# Designing a nanobody against Fic

The target is the filamentation induced by cAMP protein Fic, from Desulfitobacteriaceae.

Target sequence: MSKIRSILDQQYPHFDHEKYPTVYEKAAMLWYFLTKNHCFVDGNKRVGFYAASILLKINGYSDNVDDDEAYAKAIQISCSQLTGKALDTYILELSHWLKERFPK

Starting nanobody, numbered sequentially like the target: QVQLQESGGGLVQAGGSLRLSCAVSGSTVSDFFIDWYRQAPGKQRELVASLFTDGSTFYADSVKGRFTITRDNAKNTVYLQMNSLKPEDTAVYYCHAFTRPDDDYGTLLRYWGQGTQVTVSS

In silico complex, binder last:
Amino acid sequence: MSKIRSILDQQYPHFDHEKYPTVYEKAAMLWYFLTKNHCFVDGNKRVGFYAASILLKINGYSDNVDDDEAYAKAIQISCSQLTGKALDTYILELSHWLKERFPK
Amino acid sequence: QVQLQESGGGLVQAGGSLRLSCAVSGSTVSDFFIDWYRQAPGKQRELVASLFTDGSTFYADSVKGRFTITRDNAKNTVYLQMNSLKPEDTAVYYCHAFTRPDDDYGTLLRYWGQGTQVTVSS
């Protein structure tokens, strides 16, 4: 948990740790916002997922994810224009998606 | 008790069309994010299409231009129109829905249908 907080604080200094308390929620936030931040303007839509995956793996979670499935999810994120409650709802769902694929 | 019921699957020749339905009971369909997933034998479940609460739609590259997701609020149902079907579209198709209650900020409500078989013959 503390490694996740440190990485998120470096990337997003004002990240609301109380709003997304679990490791999976923090990884979902990282995935979503790295994908949205346009710093990956080229065709590399997988970088956000790889960052979230690394974050989970250094905190002791297993990796059991099909790359094509992760890519399809990244496309969904890339095309979304979510704000407010809808964004929070999607982040929570993304955290459940990660939990199913990164068991401890 | 929210429940999702898929229907509209079946056997169809390549190049044909089917329309899948996901009927929602126990709640209002427009409150949910709706996904269609599919799973072919020996493969992992894959995301096919999504309809977000803001009206945004998303399609996997393999179905883009052939599949269309829509919602009929009066019938409380989401549809997946599948045109120009190919044998590789053969799978069980699952409706998935999620939402967050207005009065329970930290809760995510998630539901899966039982699936409907689509078989596309060459």

All structures and binding outcomes here come from computation, not laboratory measurement.

## CDR2 and the CDR3 loop

What is the verdict on changing the nanobody's Phe58 to Leu and Tyr105 to Lys?

Prediction: Detrimental. In CDR2, Leu58 still rests against target Gln76 and adds Cys79, but in CDR3, Lys105 loses tyrosine's contact with target Lys19. Nanobody Phe52 also leaves target Tyr90. Either change could be responsible.

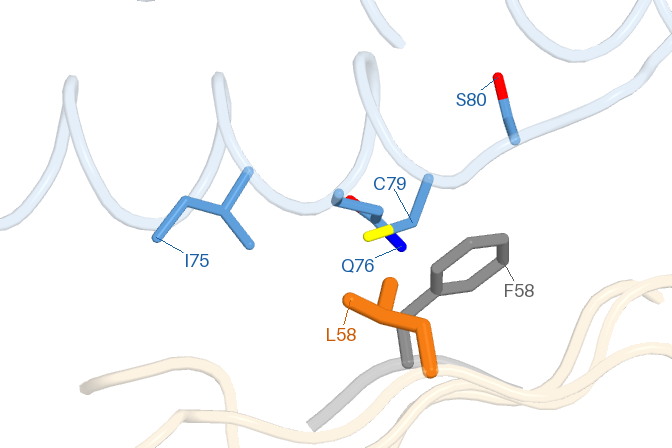
Phe58 to Leu near target Gln76 and Cys79, with the old side chain gray, the new one orange and target residues blue. In every panel, a dashed line is a polar contact in that particular model; a bond that most other predictions lack is treated as absent in the text.

Would you keep or drop a variant with His96 to Met and Phe98 to Ile?

Prediction: Drop it; binding suffers badly. The complex cannot be modelled reliably. Nanobody His96 only grazes target Glu93, whereas Phe98 lies against target Thr89, Tyr90 and Glu93, so losing that ring is the likelier cause.

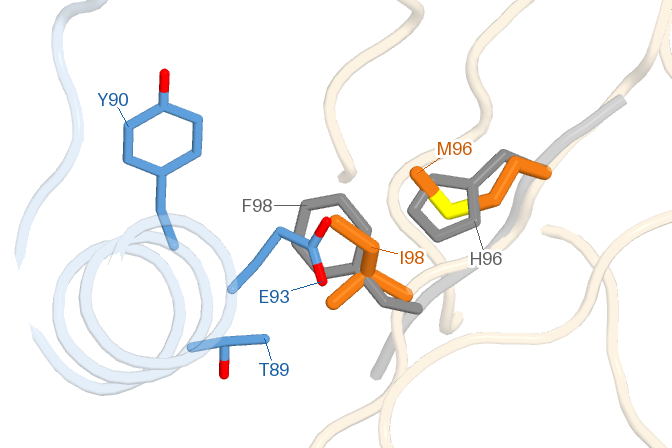
Phe98 to Ile and His96 to Met, overlaid on the earlier pose beside target Thr89, Tyr90 and Glu93.

Would Phe98 to Asn, Tyr105 to Glu and Arg110 to His disrupt binding?

Prediction: Yes, binding weakens. Small, polar Asn98 retains only target Glu93, and Glu105 leaves target Lys19 to brush Leu92. His110 gives up salt bridges to target Glu93 and Glu100 while hydrogen bonding to target His96. Nanobody Phe33 also loses three of its partners.

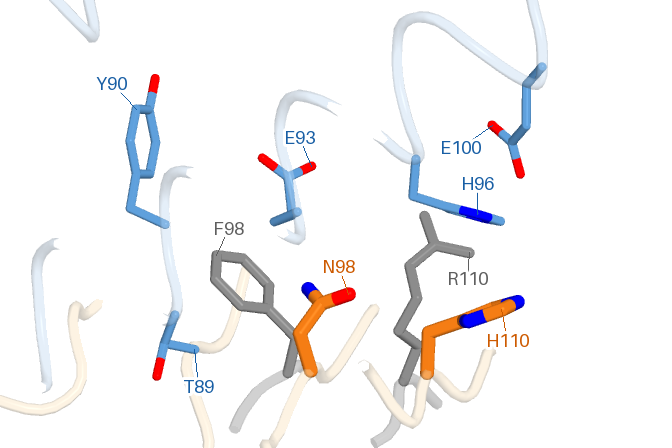
Arg110 to His and Phe98 to Asn, with target Tyr90, Glu93, His96 and Glu100.

Would Phe98 to Tyr and Tyr105 to Ser help or hurt the interaction?

Prediction: Help. Tyr98 keeps an aromatic ring against target Thr89 and Glu93, though not Tyr90, while Ser105 has no lasting contact. The contacts do not explain the gain, but they suggest that a ring at 105 is dispensable. This variant replaces the starting nanobody as the working design.

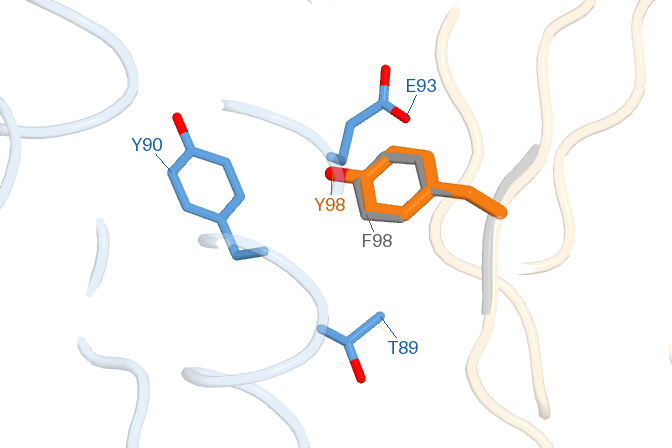
Phe98 to Tyr beside target Thr89, Tyr90 and Glu93.

Can I order Tyr98 to Leu, Pro101 to Leu and Arg110 to Tyr without worrying about losing binding?

Prediction: No, binding likely drops. The nanobody shifts, and Leu98 lies against target Leu92, Glu93 and His96. Leu101 loses proline's backbone hydrogen bond to target Lys85, and Tyr110 keeps target His96 without the salt bridges. Nanobody Phe33 is displaced again, hinting that a ring at 98 helps position it.

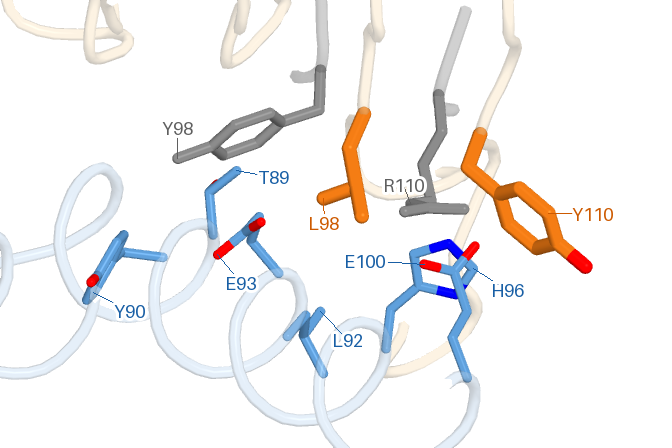
Tyr98 to Leu and Arg110 to Tyr, with target Thr89, Leu92, Glu93 and His96.

## Around target Lys85 and Thr89

Do Phe52 to Asn and Arg100 to Ser improve recognition of the target?

Prediction: No, recognition worsens sharply. The pose moves, and neither new residue holds a contact. In CDR2, Phe52 covered target Gln76, Leu82 and Tyr90. In CDR3, Arg100 had a backbone hydrogen bond to target Lys85, a salt bridge to Asp88, and contact with Thr89 and Leu92.

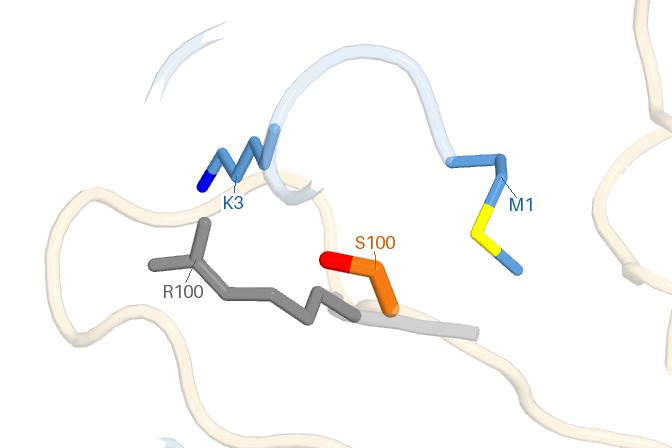
Arg100 to Ser, with the old nanobody overlaid on the new pose and target Met1 and Lys3 drawn.

What is the verdict on Thr99 to His and Pro101 to Tyr?

Prediction: Strongly detrimental. No dependable pose emerges. Thr99 only skims target Thr89, while Pro101 hydrogen bonds through its backbone to target Lys85. Proline's rigidity may shape CDR3 for that bond, although neither change is tested alone.

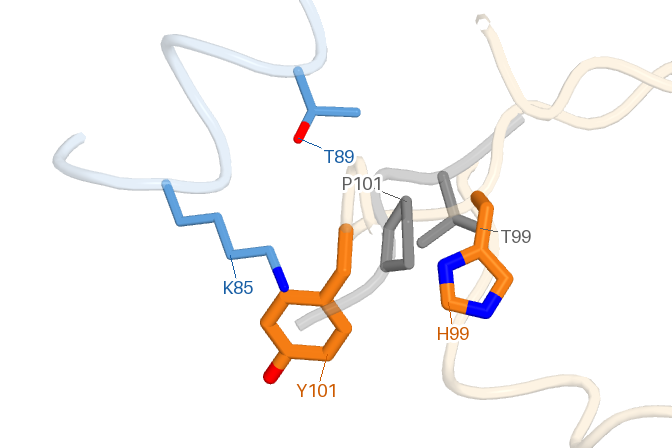
Pro101 to Tyr and Thr99 to His, overlaid on the earlier pose near target Lys85 and Thr89.

Would you keep or drop a variant with Ser56 to Gly and Arg100 to Thr?

Prediction: Keep it; binding improves. Thr100 gives up the salt bridge to target Asp88, but preserves the backbone bond to Lys85 and both touches and hydrogen bonds to Thr89. A short, branched side chain with a hydroxyl seems to fit here. CDR2 position 56 makes no steady contact either way, though glycine could alter the loop. Both changes enter the working design.

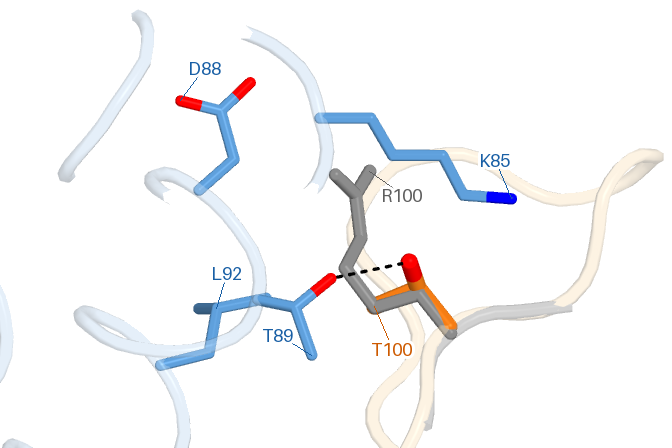
Arg100 to Thr among target Lys85, Asp88, Thr89 and Leu92.

## The far end of CDR3 and the CDR2 face

Would Asp102 to Ser, Gly106 to Arg and Arg110 to Leu disrupt binding?

Prediction: No, they enhance it. Gly106 only brushed target Leu92, whereas the long Arg106 hydrogen bonds to the backbone of target Lys19. Nanobody Asp35 gains a hydrogen bond to target Gln76. Ser102 loses a salt bridge to target Lys85, and Leu110 loses those to Glu93 and Glu100 while staying against target His96. These exposed charge pairs appear expendable, and all three changes join the working design.

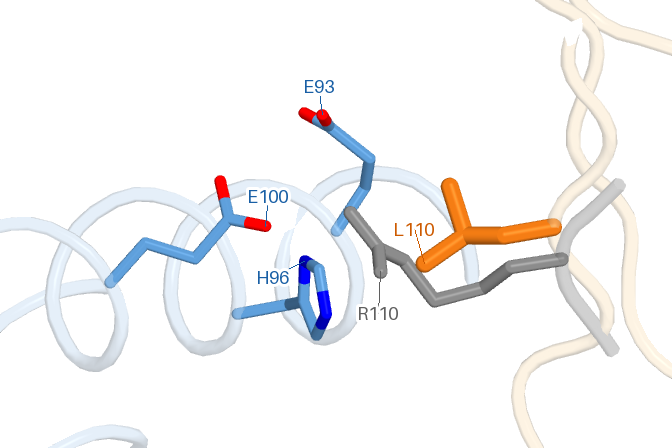
Arg110 to Leu beside target Glu93, His96 and Glu100.

Would Phe58 to His and Thr99 to His help or hurt?

Prediction: Hurt. His58 meets the same target residues as phenylalanine, Ile75, Gln76 and Cys79, and His99 remains peripheral. However, the bond from nanobody Asp35 to target Gln76 disappears. A more polar ring may suit this partly hydrophobic patch less well.

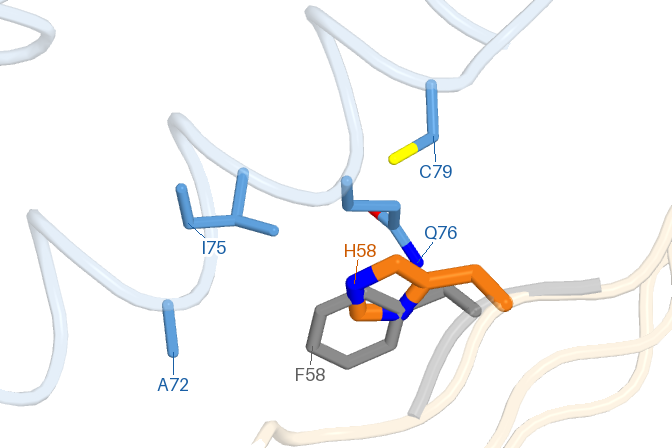
Phe58 to His near target Ile75, Gln76 and Cys79.

Can I safely order Asp54 to Leu with Leu108 to Lys?

Prediction: No, binding likely drops steeply. The model finds no convincing placement. Asp54 in CDR2 hardly reaches target Gln81 and Leu82, but Leu108 nestles against target Leu92, Glu93 and His96. Putting a charge in that snug site is the more plausible problem, even with a glutamate nearby.

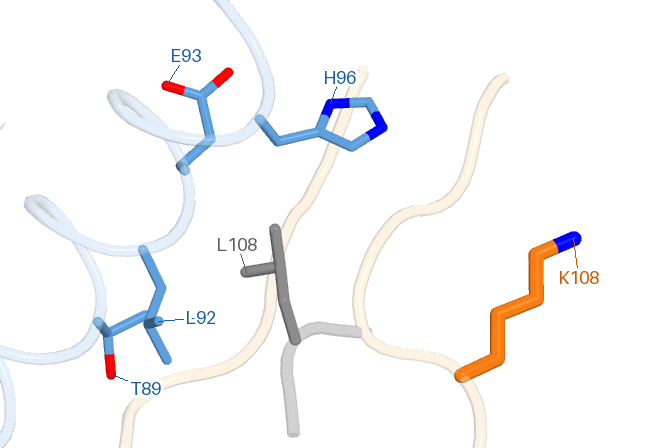
Leu108 to Lys, overlaid on the earlier pose beside target Leu92, Glu93 and His96.

Do Phe52 to Asn and Thr107 to Val improve recognition?

Prediction: No, recognition worsens. Asn52 touches only target Leu82, where the ring spanned Gln76, Cys79 and Ser80. Nanobody Asp35 and Leu47 also lose target Gln76. Position 107 makes no steady contact before or after, so the missing ring is the likelier explanation.

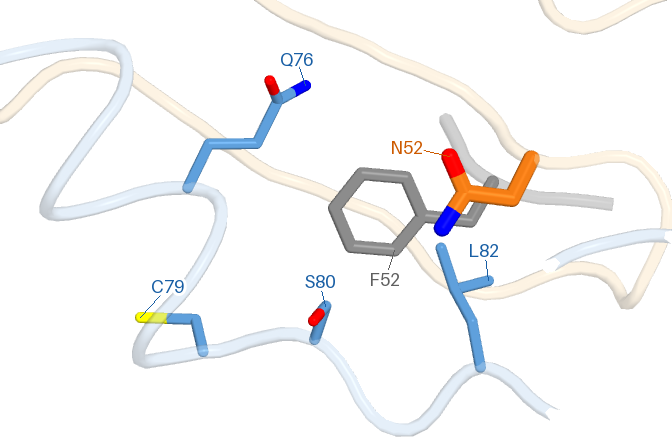
Phe52 to Asn with target Gln76, Cys79, Ser80 and Leu82.

## CDR1 and its neighbors

What is the verdict on Phe33 to Asn and Leu108 to Phe?

Prediction: Strongly detrimental. No pose is trustworthy. Phe33 sits among target Leu82, Ala86, Thr89 and Tyr90, a largely hydrophobic patch that asparagine would fill poorly. Phe108 may also be too bulky for leucine's place, and the two effects cannot be separated.

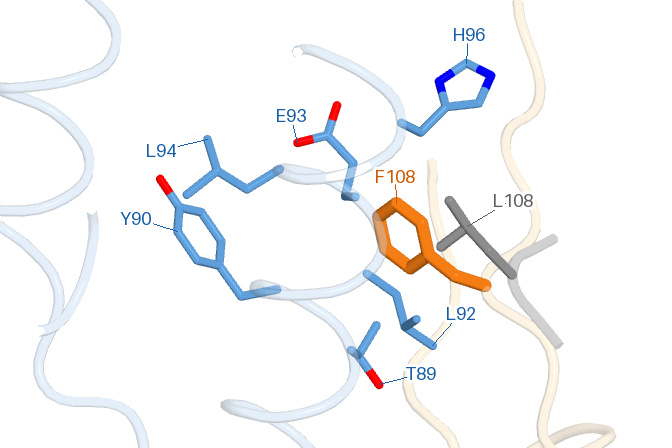
Leu108 to Phe, overlaid on the earlier pose near target Leu92, Glu93 and His96.

Would you keep or drop a variant with Asp35 to Met, Thr57 to Val and Phe58 to Leu?

Prediction: Drop it; binding suffers greatly. The nanobody has no reliable placement. Methionine cannot reproduce Asp35's hydrogen bond to target Gln76, and leucine removes the ring covering target Ile75, Gln76 and Cys79. Thr57 merely grazes Cys79, so it probably matters less.

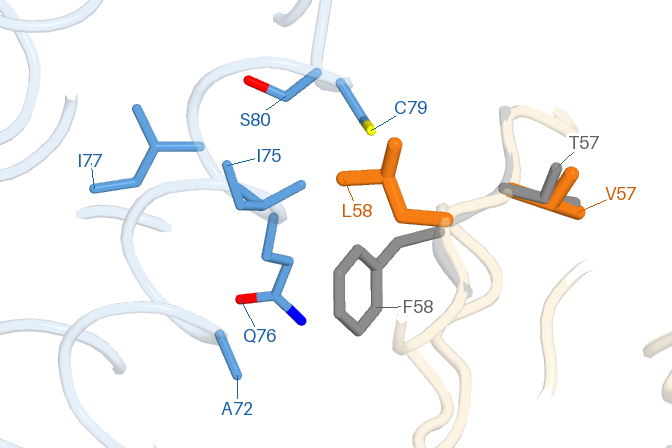
Phe58 to Leu and Thr57 to Val, overlaid on the earlier pose near target Ile75, Gln76 and Cys79.

Would Asp35 to Phe and Phe58 to Leu disrupt binding?

Prediction: Yes, severely. Again the pose is unresolved, this time with Thr57 intact. Removing Asp35's charge near target Glu93 might seem attractive, but a bulky ring cannot replace its bond to target Gln76. Leu58 is in both variants, so it may share the blame.

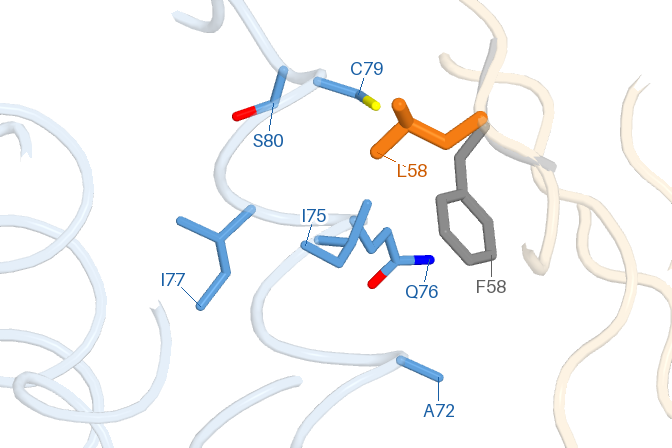
Phe58 to Leu, overlaid on the earlier pose beside target Ala72, Ile75, Gln76 and Cys79.

Would Phe33 to Asp and Thr100 to Arg help or hurt?

Prediction: Hurt, and by a lot. No credible complex results. Arginine removes the threonine hydroxyl that bonds to target Thr89, but earlier designs accommodate Arg100. The stronger suspect is Asp33, which would put a charge in the patch around target Leu82 and Tyr90.

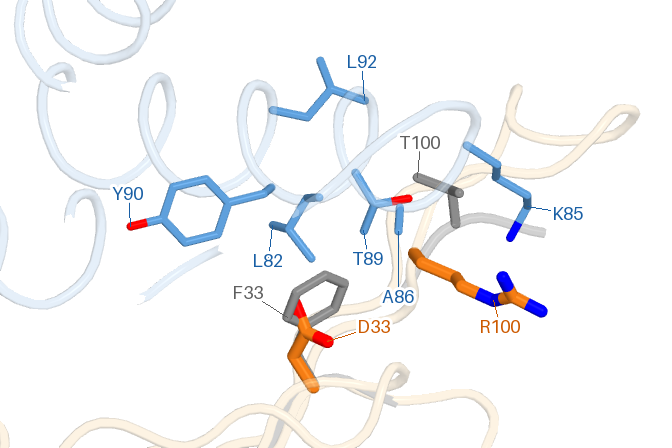
Thr100 to Arg and Phe33 to Asp, overlaid on the earlier pose with target Leu82, Lys85, Thr89 and Tyr90.

## What this target wants

The best design carries Ser56 to Gly, Phe98 to Tyr, Arg100 to Thr, Asp102 to Ser, Tyr105 to Ser, Gly106 to Arg and Arg110 to Leu. Its interface is modelled confidently, and it is predicted to bind far better than the start.

Final sequence: QVQLQESGGGLVQAGGSLRLSCAVSGSTVSDFFIDWYRQAPGKQRELVASLFTDGGTFYADSVKGRFTITRDNAKNTVYLQMNSLKPEDTAVYYCHAYTTPSDDSRTLLLYWGQGTQVTVSS

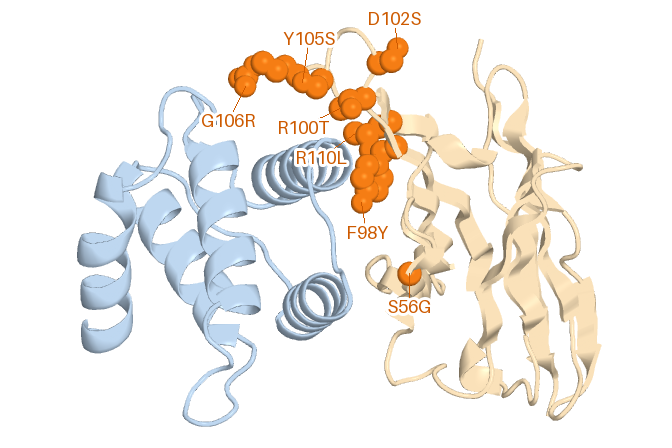
The final complex, with the target pale blue, the nanobody pale orange and changed side chains as orange spheres.

The predictions favor an aromatic core, although every variant combines changes and so individual roles are inferred. Nanobody Phe33 and Tyr98 cover the target surface around Thr89 and Tyr90, while Phe52 and Phe58 cover Gln76 and Cys79. Leucines at nanobody positions 108 and 110 rest against target His96.

Around that core, they favor well-placed hydrogen bonds: nanobody Asp35 and Ser50 to target Gln76, Thr100 to target Lys85 and Thr89, and Arg106 to the backbone of target Lys19. The starting salt bridges appear unnecessary.

The changes to avoid, by these predictions, are polar or non-aromatic replacements for the core rings, charge or extra bulk at 108, hydrophobic residues at 35, and larger side chains in place of Pro101.